The target is a nuclear transport factor 2 family protein from Bacteroidota.

Target sequence: MKINVPKDCDNAPKRKIIRDFIIAWFKKEWSDIENIIEDEFQFRIVGKQTVENKKDLQKYLQNGVEVTTLTIDEVLSHGKFGACNGSVELNKQTIDFAYFFSFKSAGKNTVTKISEYKIPCKN

Starting antibody Fv, numbered sequentially along each chain: VH: QVQLQESGPGLVKPSQTLSLTCSFSGFSLNHPEVSVGWIRQPSGKGLEWLAYIYYDDSKYYNPSLKSRLTISKDTSKNQVSLKITSVTAADTAVYFCARTFYYVFDYWGQGTLVTVSS VL: DIQMTQSTSSLSASVGDRVTITCRASQRIHDLLAWYQQKPGKAVKLLIYYANRLQSGVPSRFSGSGSGTDYTLTISSLQQEDFATYFCQQSFDTPYTFGQGTKLEIK

This is the structural model for those sequences.
């Protein structure tokens, strides 16, 4: 998988966590990100469903598409909130994404809510 | 320039409440990524984080000590205070206050020794 | 709680030596690791933050590395003023815990 991402994240821990989470997410490396997610959390697959336990979230991750290229464009954070956007490439398709993160608090780097927006692009 | 200075009683008797004050200058506790907190070090031992407080009065305590700790701030005086109730000899330590920036303690005070003795 | 372990409590070295101090976390901390220097009678000094970022005013002979659970502080050529105790600290999750410290002594 080819990875094009911001290298520095402006020394902001929450931006670094978001970048590294998304890299591990599309690499399907659950063990690298499991402890970022609070036990009581919400993963919203926008337009489809909400996942609220780690076993089901891991299953959703493992059943996801295999990507060849990951690009993260912007990573943002403010207080306990963060977001990123970018795209992934499959053999014949690009999927644009945005992820929104709610951290447990400004002082913690664990996440209580993630909202996943995915938009397939036509060629 | 950022400076922090601890003040405390020096000597406290067992079962009493230990009160500490951190006076700081060169910054204000008004940035969402900045906090002031307390760390202690018993003689010949490691560092133990106790508590920190943010501009919006959000407070975080070491869970092993949480029932005995109270952190507070006085923004008009640029001061942060810590109280530890029901002290024992195990609370004898050098107490540091420090500023955090993004959870890293980037500036520390010199420390103040507190001894718990009969 | 995340336990931070510095397996070496004391290390002897000479001026000019390359010194490596290690720190292990009980779980992944996502590079949110800092290194501190403590000398008797002086304020504790931040050296390295986010595993490998050098704090302003710290000499370039200090460097940090590692990922996941295993982290390292390196002093490339030890100077007289570097004899001190070194602590690691995780800043990922509360309580923000410290390693037990590694005392660097003159051989």
């Amino acid at each position: 998988m080819k990875i094009n991402v911001p290298k520095d994240c402006d020394n902001a821990p929450k931006r670094k966590i978001i970048r590294d989470f998304i890299i591990a997410w599309f690499k399907k490396e659950w063990s690298d990100i499991e402890n970022i997610i609070e036990d009581e959390f919400q993963f919203r697959i926008v337009g489809k469903q909400t996942v609220e336990n780690k076993k089901d979230l891991q299953k959703y991750l493992q059943n996801g598409v295999e990507v060849t290229t990951l690009t993260i464009d912007e990573v943002l954070s403010h207080g306990k909130f963060g977001a990123c956007n970018g795209s992934v490439e499959l053999n014949k398709q690009t999927i644009d994404f945005a992820y929104f993160f709610s951290f447990k608090s400004a002082g913690k780097n664990t996440v209580t809510k993630i909202s996943e927006y995915k938009i397939p692009c036509k060629n | 320039q950022v400076q922090l200075q601890e003040s405390g009683p020096g000597l406290v008797k067992p079962s009493q409440t230990l009160s500490l004050t951190c006076s700081f200058s060169g910054f204000s506790l008004n940035h969402p990524e900045v906090s002031v907190g307390w760390i202690r070090q018993p003689s010949g031992k490691g560092l133990e984080w106790l508590a920190y407080i943010y501009y919006d009065d959000s407070k975080y305590y070491n869970p092993s000590l949480k029932s005995r700790l109270t952190i507070s701030k006085d923004t008009s005086k640029n001061q942060v205070s810590l109280k530890i109730t029901s002290v024992t000899a195990a609370d004898t330590a050098v107490y540091f206050c420090a500023r955090t920036f993004y959870y890293v303690f980037d500036y520390w005070g010199q420390g103040t020794l507190v001894t718990v003795s009969s | 709680d995340i336990q931070m372990t510095q397996s070496t409590s004391s290390l002897s070295a000479s001026v000019g030596d390359r010194v490596t101090i290690t720190c292990r976390a009980s779980q992944r901390i996502h590079d949110l690791l800092a290194w501190y220097q403590q000398k008797p009678g002086k304020a504790v000094k931040l050296l390295i933050y986010y595993a490998n970022r050098l704090q302003s005013g710290v000499p370039s002979r200090f460097s940090g590395s590692g990922s996941g659970t295993d982290y390292t502080l390196t002093i490339s050529s030890l100077q007289q003023e570097d004899f001190a105790t070194y602590f690691c600290q995780q800043s990922f999750d509360t309580p923000y815990t410290f390693g037990q410290g590694t005392k660097l002594e003159i051989k």

All structures and outcomes here are computed predictions, untested by experiment.

What would you expect from light Y50G, replacing a tyrosine that rests against target N11 and P13 and hydrogen-bonds to the N11 backbone?

Prediction: Expect weaker binding than the starting design, which remains the running best. No reliable pose emerges, but glycine has no side chain, so it probably leaves this patch uncovered.

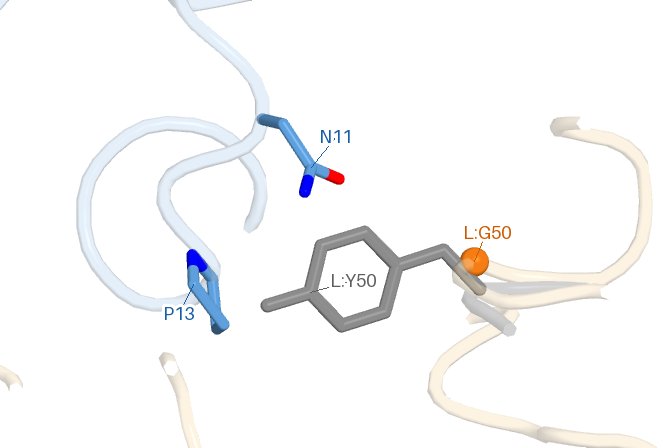
Light Y50G beside target N11 and P13, with the old side chain in gray, the new residue in orange and target residues in blue. Only one of the repeated predictions is pictured each time, with dashes for its possible hydrogen bonds; a bond that most other predictions lack is treated as absent in the text.

Is heavy Y60E likely to harm binding, given that the tyrosine touches and hydrogen-bonds to target S105?

Prediction: No, it likely helps, and this candidate becomes the running best. Glutamate keeps the bond and reaches target K108, whose positive charge probably suits it. Heavy E33 also gains a bond to the target G79 backbone, while heavy Y52 and Y54 add packing.

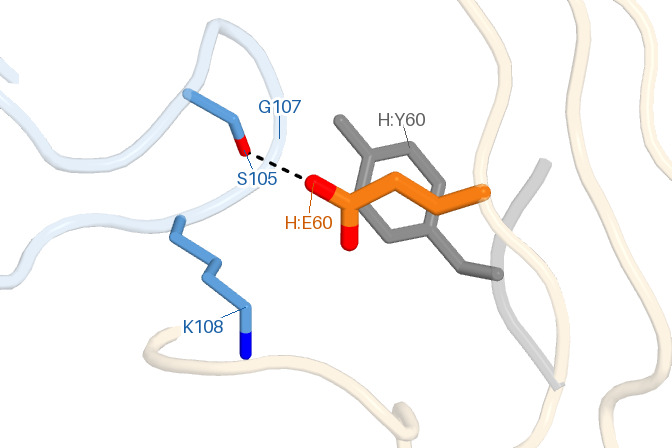
Heavy Y60E with target S105, G107 and K108.

Does light F92R outperform the running best? The phenylalanine nestles among target I17, N35, I36, N109 and T110, and its backbone hydrogen-bonds to N109.

Prediction: No, it is expected to bind far more weakly. The complex cannot be modelled with confidence; a charged side chain is presumably a poor match for the two isoleucines.

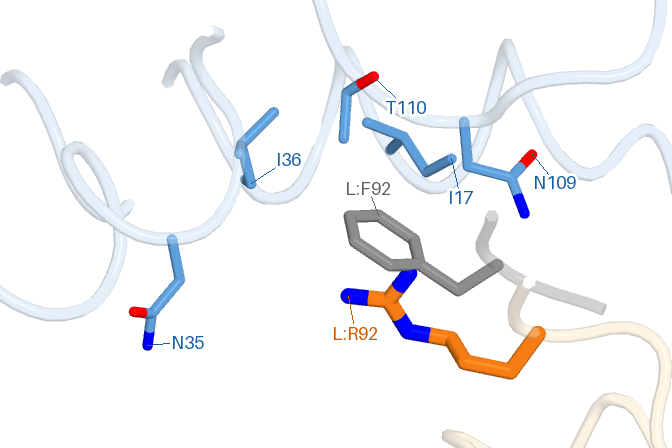
Light F92R with target I17, N35, I36, N109 and T110.

Does light L32D, replacing a leucine that lies against target P13, I17 and N109, damage binding?

Prediction: It does; modelled binding suffers badly. There is no trustworthy pose to inspect, but burying a carboxylate against proline and isoleucine would likely strip away its water without supplying a partner charge.

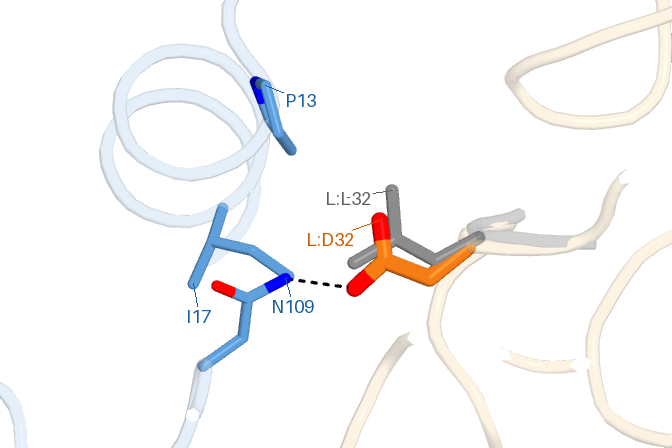
Light L32D with target P13, I17 and N109.

What should happen with heavy Y102L, where the tyrosine covers target N11, A12 and P13?

Prediction: Binding probably weakens. Leucine still meets A12 and P13 but misses N11, and heavy E33 and Y54 lose contact with target G79 and A106, respectively. The broader ring may both cover this surface and steady neighbouring loops.

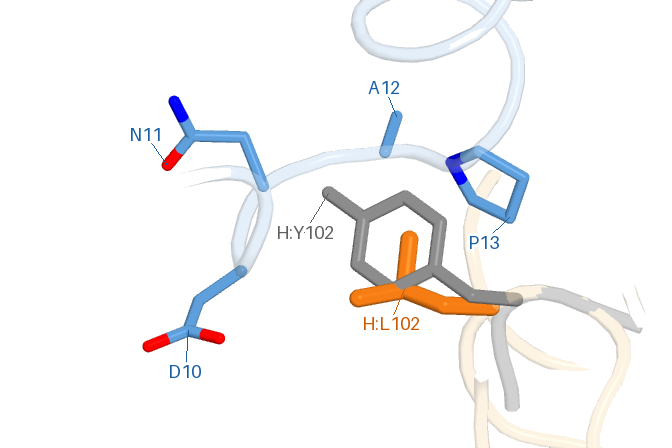
Heavy Y102L with target D10, N11, A12 and P13.

Is heavy Y103Q likely to be harmful? The tyrosine contacts target P13, A106 and G107, with hydrogen bonds to K14 and the A106 backbone.

Prediction: No, a large gain is expected, and the replacement joins heavy Y60E in the running best. Glutamine keeps the P13 and G107 contacts and the A106 bond, and trades the K14 bond for one to target N109, although heavy E60 loses its bond to target S105. A slimmer, neutral amide may fit this polar spot more comfortably.

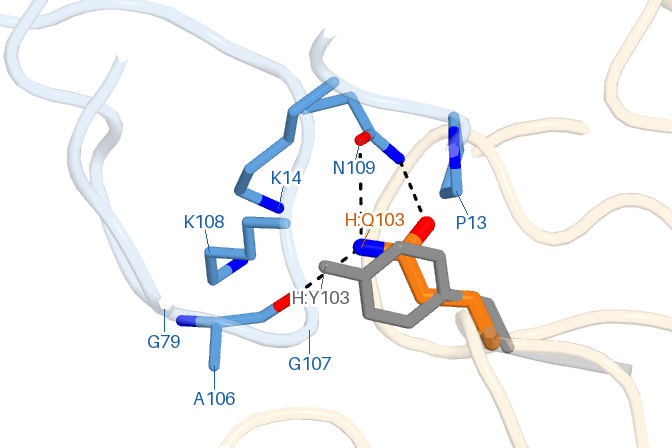
Heavy Y103Q with target P13, K14, A106, G107 and N109.

Would light F92N, replacing the ring seated among target I17, N35, I36, N109 and T110, beat the running best?

Prediction: No, it falls far behind. Asparagine hydrogen-bonds to N109, but the ring's packing disappears, and light Q27 loses its bond to target N35. Polar bonds apparently cannot make up for the missing hydrophobic surface.

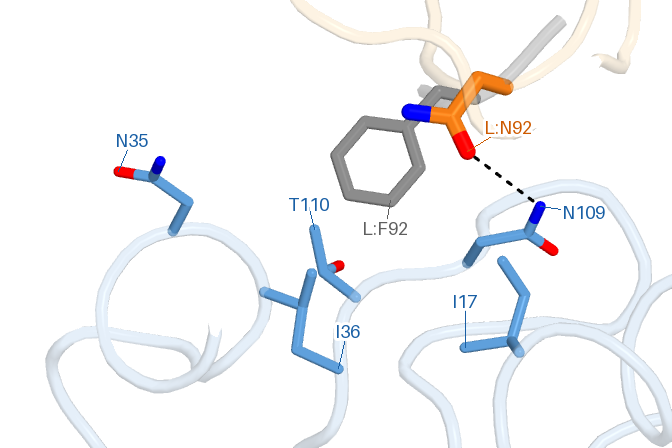
Light F92N with target I17, N35, I36, N109 and T110.

Does binding suffer with heavy S58E, at a serine that has no lasting contact with the target?

Prediction: It doesn't; computed binding stays about the same, and the replacement is not kept. Glutamate touches target S105 and A106 and hydrogen-bonds to both, the latter through its backbone. The cost of immobilizing and dehydrating it may cancel those gains.

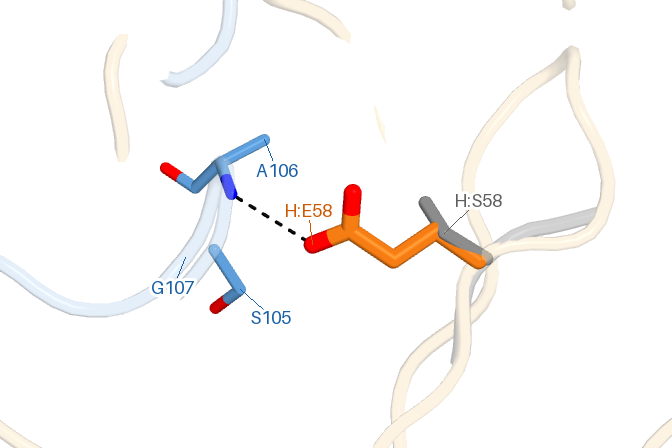
Heavy S58E with target S105, A106 and G107.

What would you expect from light D31G, replacing an aspartate that leans on target K16 and forms a salt bridge with it?

Prediction: Expect stronger binding; this candidate becomes the running best. Glycine only grazes K16, but light L32 now packs against that lysine, and light R53 exchanges a salt bridge with target D8 for a bond to the target D10 backbone. Glycine may let the loop settle more favorably, and exposed salt bridges often contribute little.

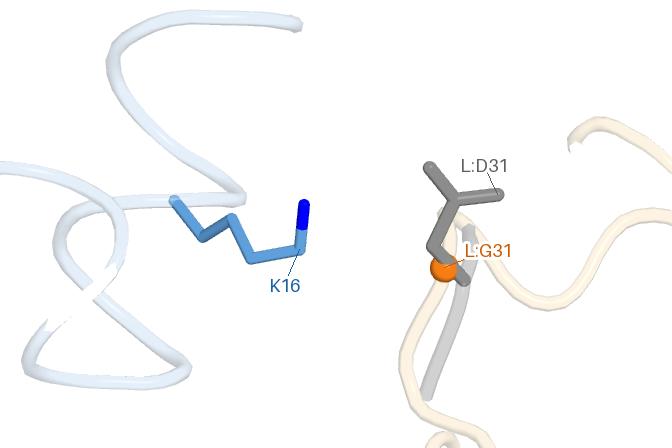
Light D31G with target K16.

Is light H30R likely to hurt, given that the histidine sits against target I17 and I36 and hydrogen-bonds to N35?

Prediction: Yes, weaker binding is expected. Arginine retains I17 and N35 but loses I36, while light Q27 and R28 lose their own bonds to N35. The long side chain seems to disturb a loop that the compact ring supports.

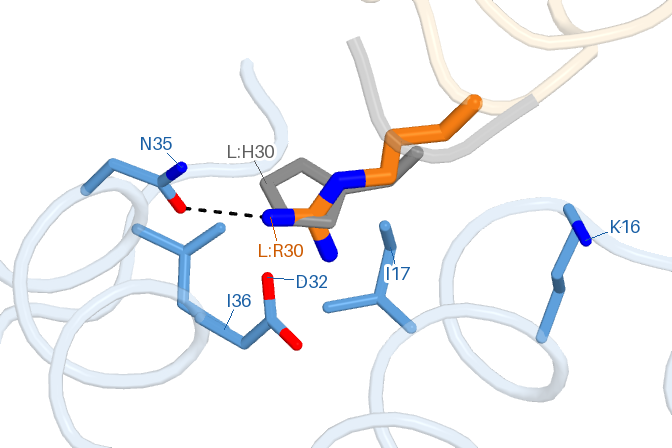
Light H30R with target K16, I17, D32, N35 and I36.

Does light H30Y improve on the running best, where that same histidine meets target I17, I36 and N35?

Prediction: No, it underperforms. Tyrosine touches both isoleucines but bonds to target D32 instead of N35, and light Q27 and R28 again lose their N35 bonds. Both larger residues disrupt this network, suggesting that histidine's size matters.

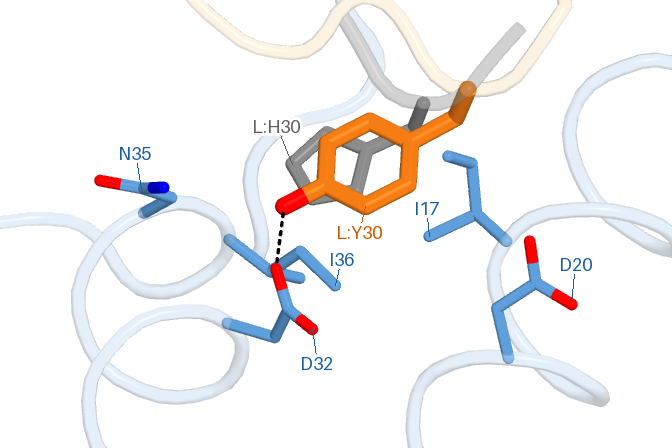
Light H30Y with target I17, D20, D32, N35 and I36.

Does light R28Y impair binding? The arginine lies against target D32 in a salt bridge, and its backbone bonds to target N35.

Prediction: It does; predicted binding drops. Tyrosine merely brushes N35, and light F92 loses contact with target I36. The missing charge pair probably outweighs new hydrogen bonds elsewhere.

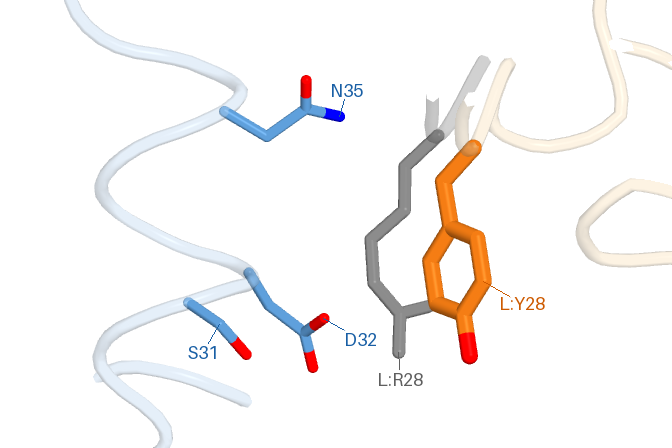
Light R28Y with target S31, D32 and N35.

What would follow from heavy Y52Q, replacing a ring that rests on target G107?

Prediction: Expect weaker binding. Glutamine finds no stable contact, and light R28 and L32 lose some packing, although heavy Y55 and E60 gain contacts. A flat ring probably suits the exposed backbone at a glycine better than a flexible amide does.

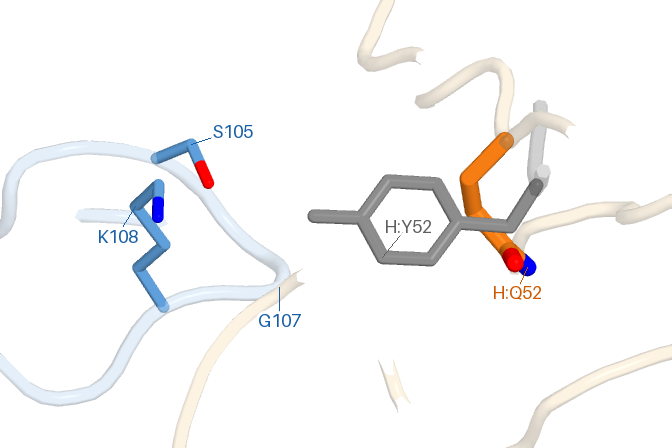
Heavy Y52Q with target S105, G107 and K108.

Is light F92N likely to be harmful now that light D31G is in place? The phenylalanine still contacts target I17, N35, I36, N109 and T110.

Prediction: Yes, a large loss is again predicted. Asparagine scarcely reaches I17 and N109, and light Q27 and R28 lose contacts too. The ring's hydrophobic bulk appears necessary in either background.

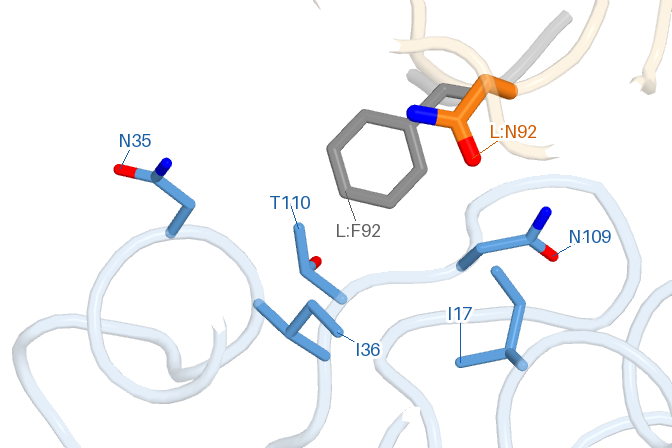
Light F92N among target I17, N35, I36, N109 and T110.

Does heavy Q103R outperform the running best, whose glutamine touches target P13 and G107 and bonds to N109 and the A106 backbone?

Prediction: No, it fares far worse. Arginine keeps the A106 bond and G107 contact, but loses P13 and N109 and brings its positive charge close to target K14. Repulsion is a likely cause.

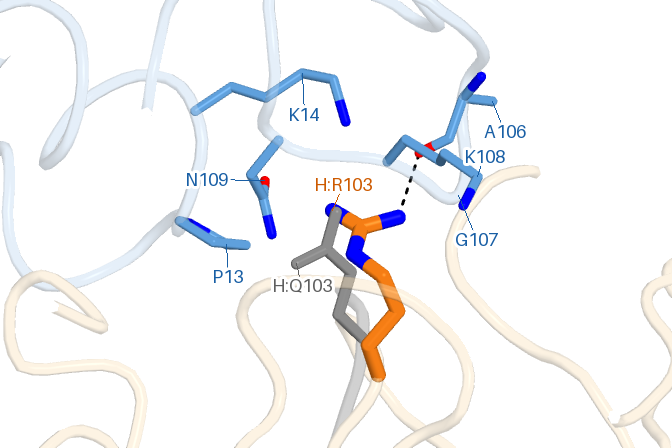
Heavy Q103R with target P13, K14, A106, G107 and N109.

Does light R53K damage binding, replacing an arginine that hydrogen-bonds to target N11 and the D10 backbone?

Prediction: It doesn't; modelled binding is roughly unchanged, and the running best keeps arginine. Lysine preserves the N11 bond and rests against D10, so either long, positive side chain seems to serve.

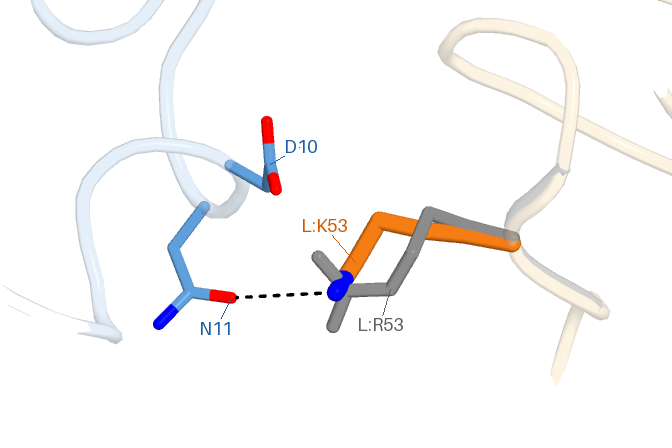
Light R53K with target D10 and N11.

Which candidate is best overall?

The one carrying heavy Y60E, heavy Y103Q and light D31G is predicted to bind far better than the starting design, with a confidently modelled interface.

Final sequence: VH: QVQLQESGPGLVKPSQTLSLTCSFSGFSLNHPEVSVGWIRQPSGKGLEWLAYIYYDDSKEYNPSLKSRLTISKDTSKNQVSLKITSVTAADTAVYFCARTFYQVFDYWGQGTLVTVSS VL: DIQMTQSTSSLSASVGDRVTITCRASQRIHGLLAWYQQKPGKAVKLLIYYANRLQSGVPSRFSGSGSGTDYTLTISSLQQEDFATYFCQQSFDTPYTFGQGTKLEIK

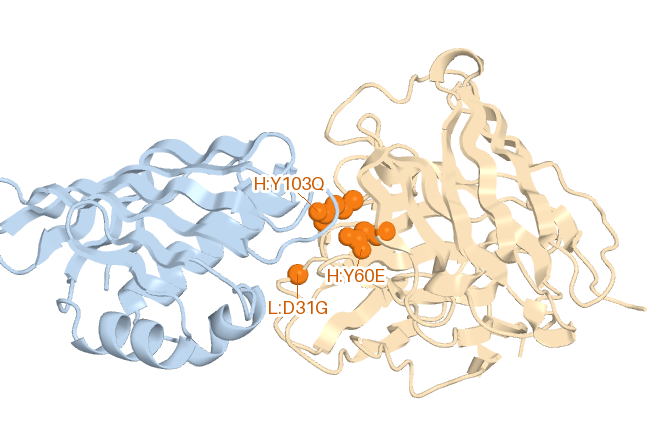
The final complex, with the target pale blue, the binder pale orange and side chains that differ from the start as orange spheres.

What does this target want from a binder?

The predictions favor a hydrophobic center, with light F92 against target I17 and I36 and light L32 against target P13 and I17. Around it they favor rings: light Y50 and heavy Y102 by target P13, heavy Y52 on target G107, and a compact light H30 beside target N35.

Among polar positions, they favor a neutral glutamine at heavy 103, linking target A106 and N109, and arginine at light 28, opposite target D32. Glutamate is preferred to tyrosine at heavy 60 and glycine to aspartate at light 31, though neither makes a firm contact in the final complex. Light 53 accepts arginine or lysine, and heavy 58 serine or glutamate.

The predictions argue against charged or polar replacements in the hydrophobic center, a positive charge beside target K14, larger residues at light 30, and removal of the surrounding rings.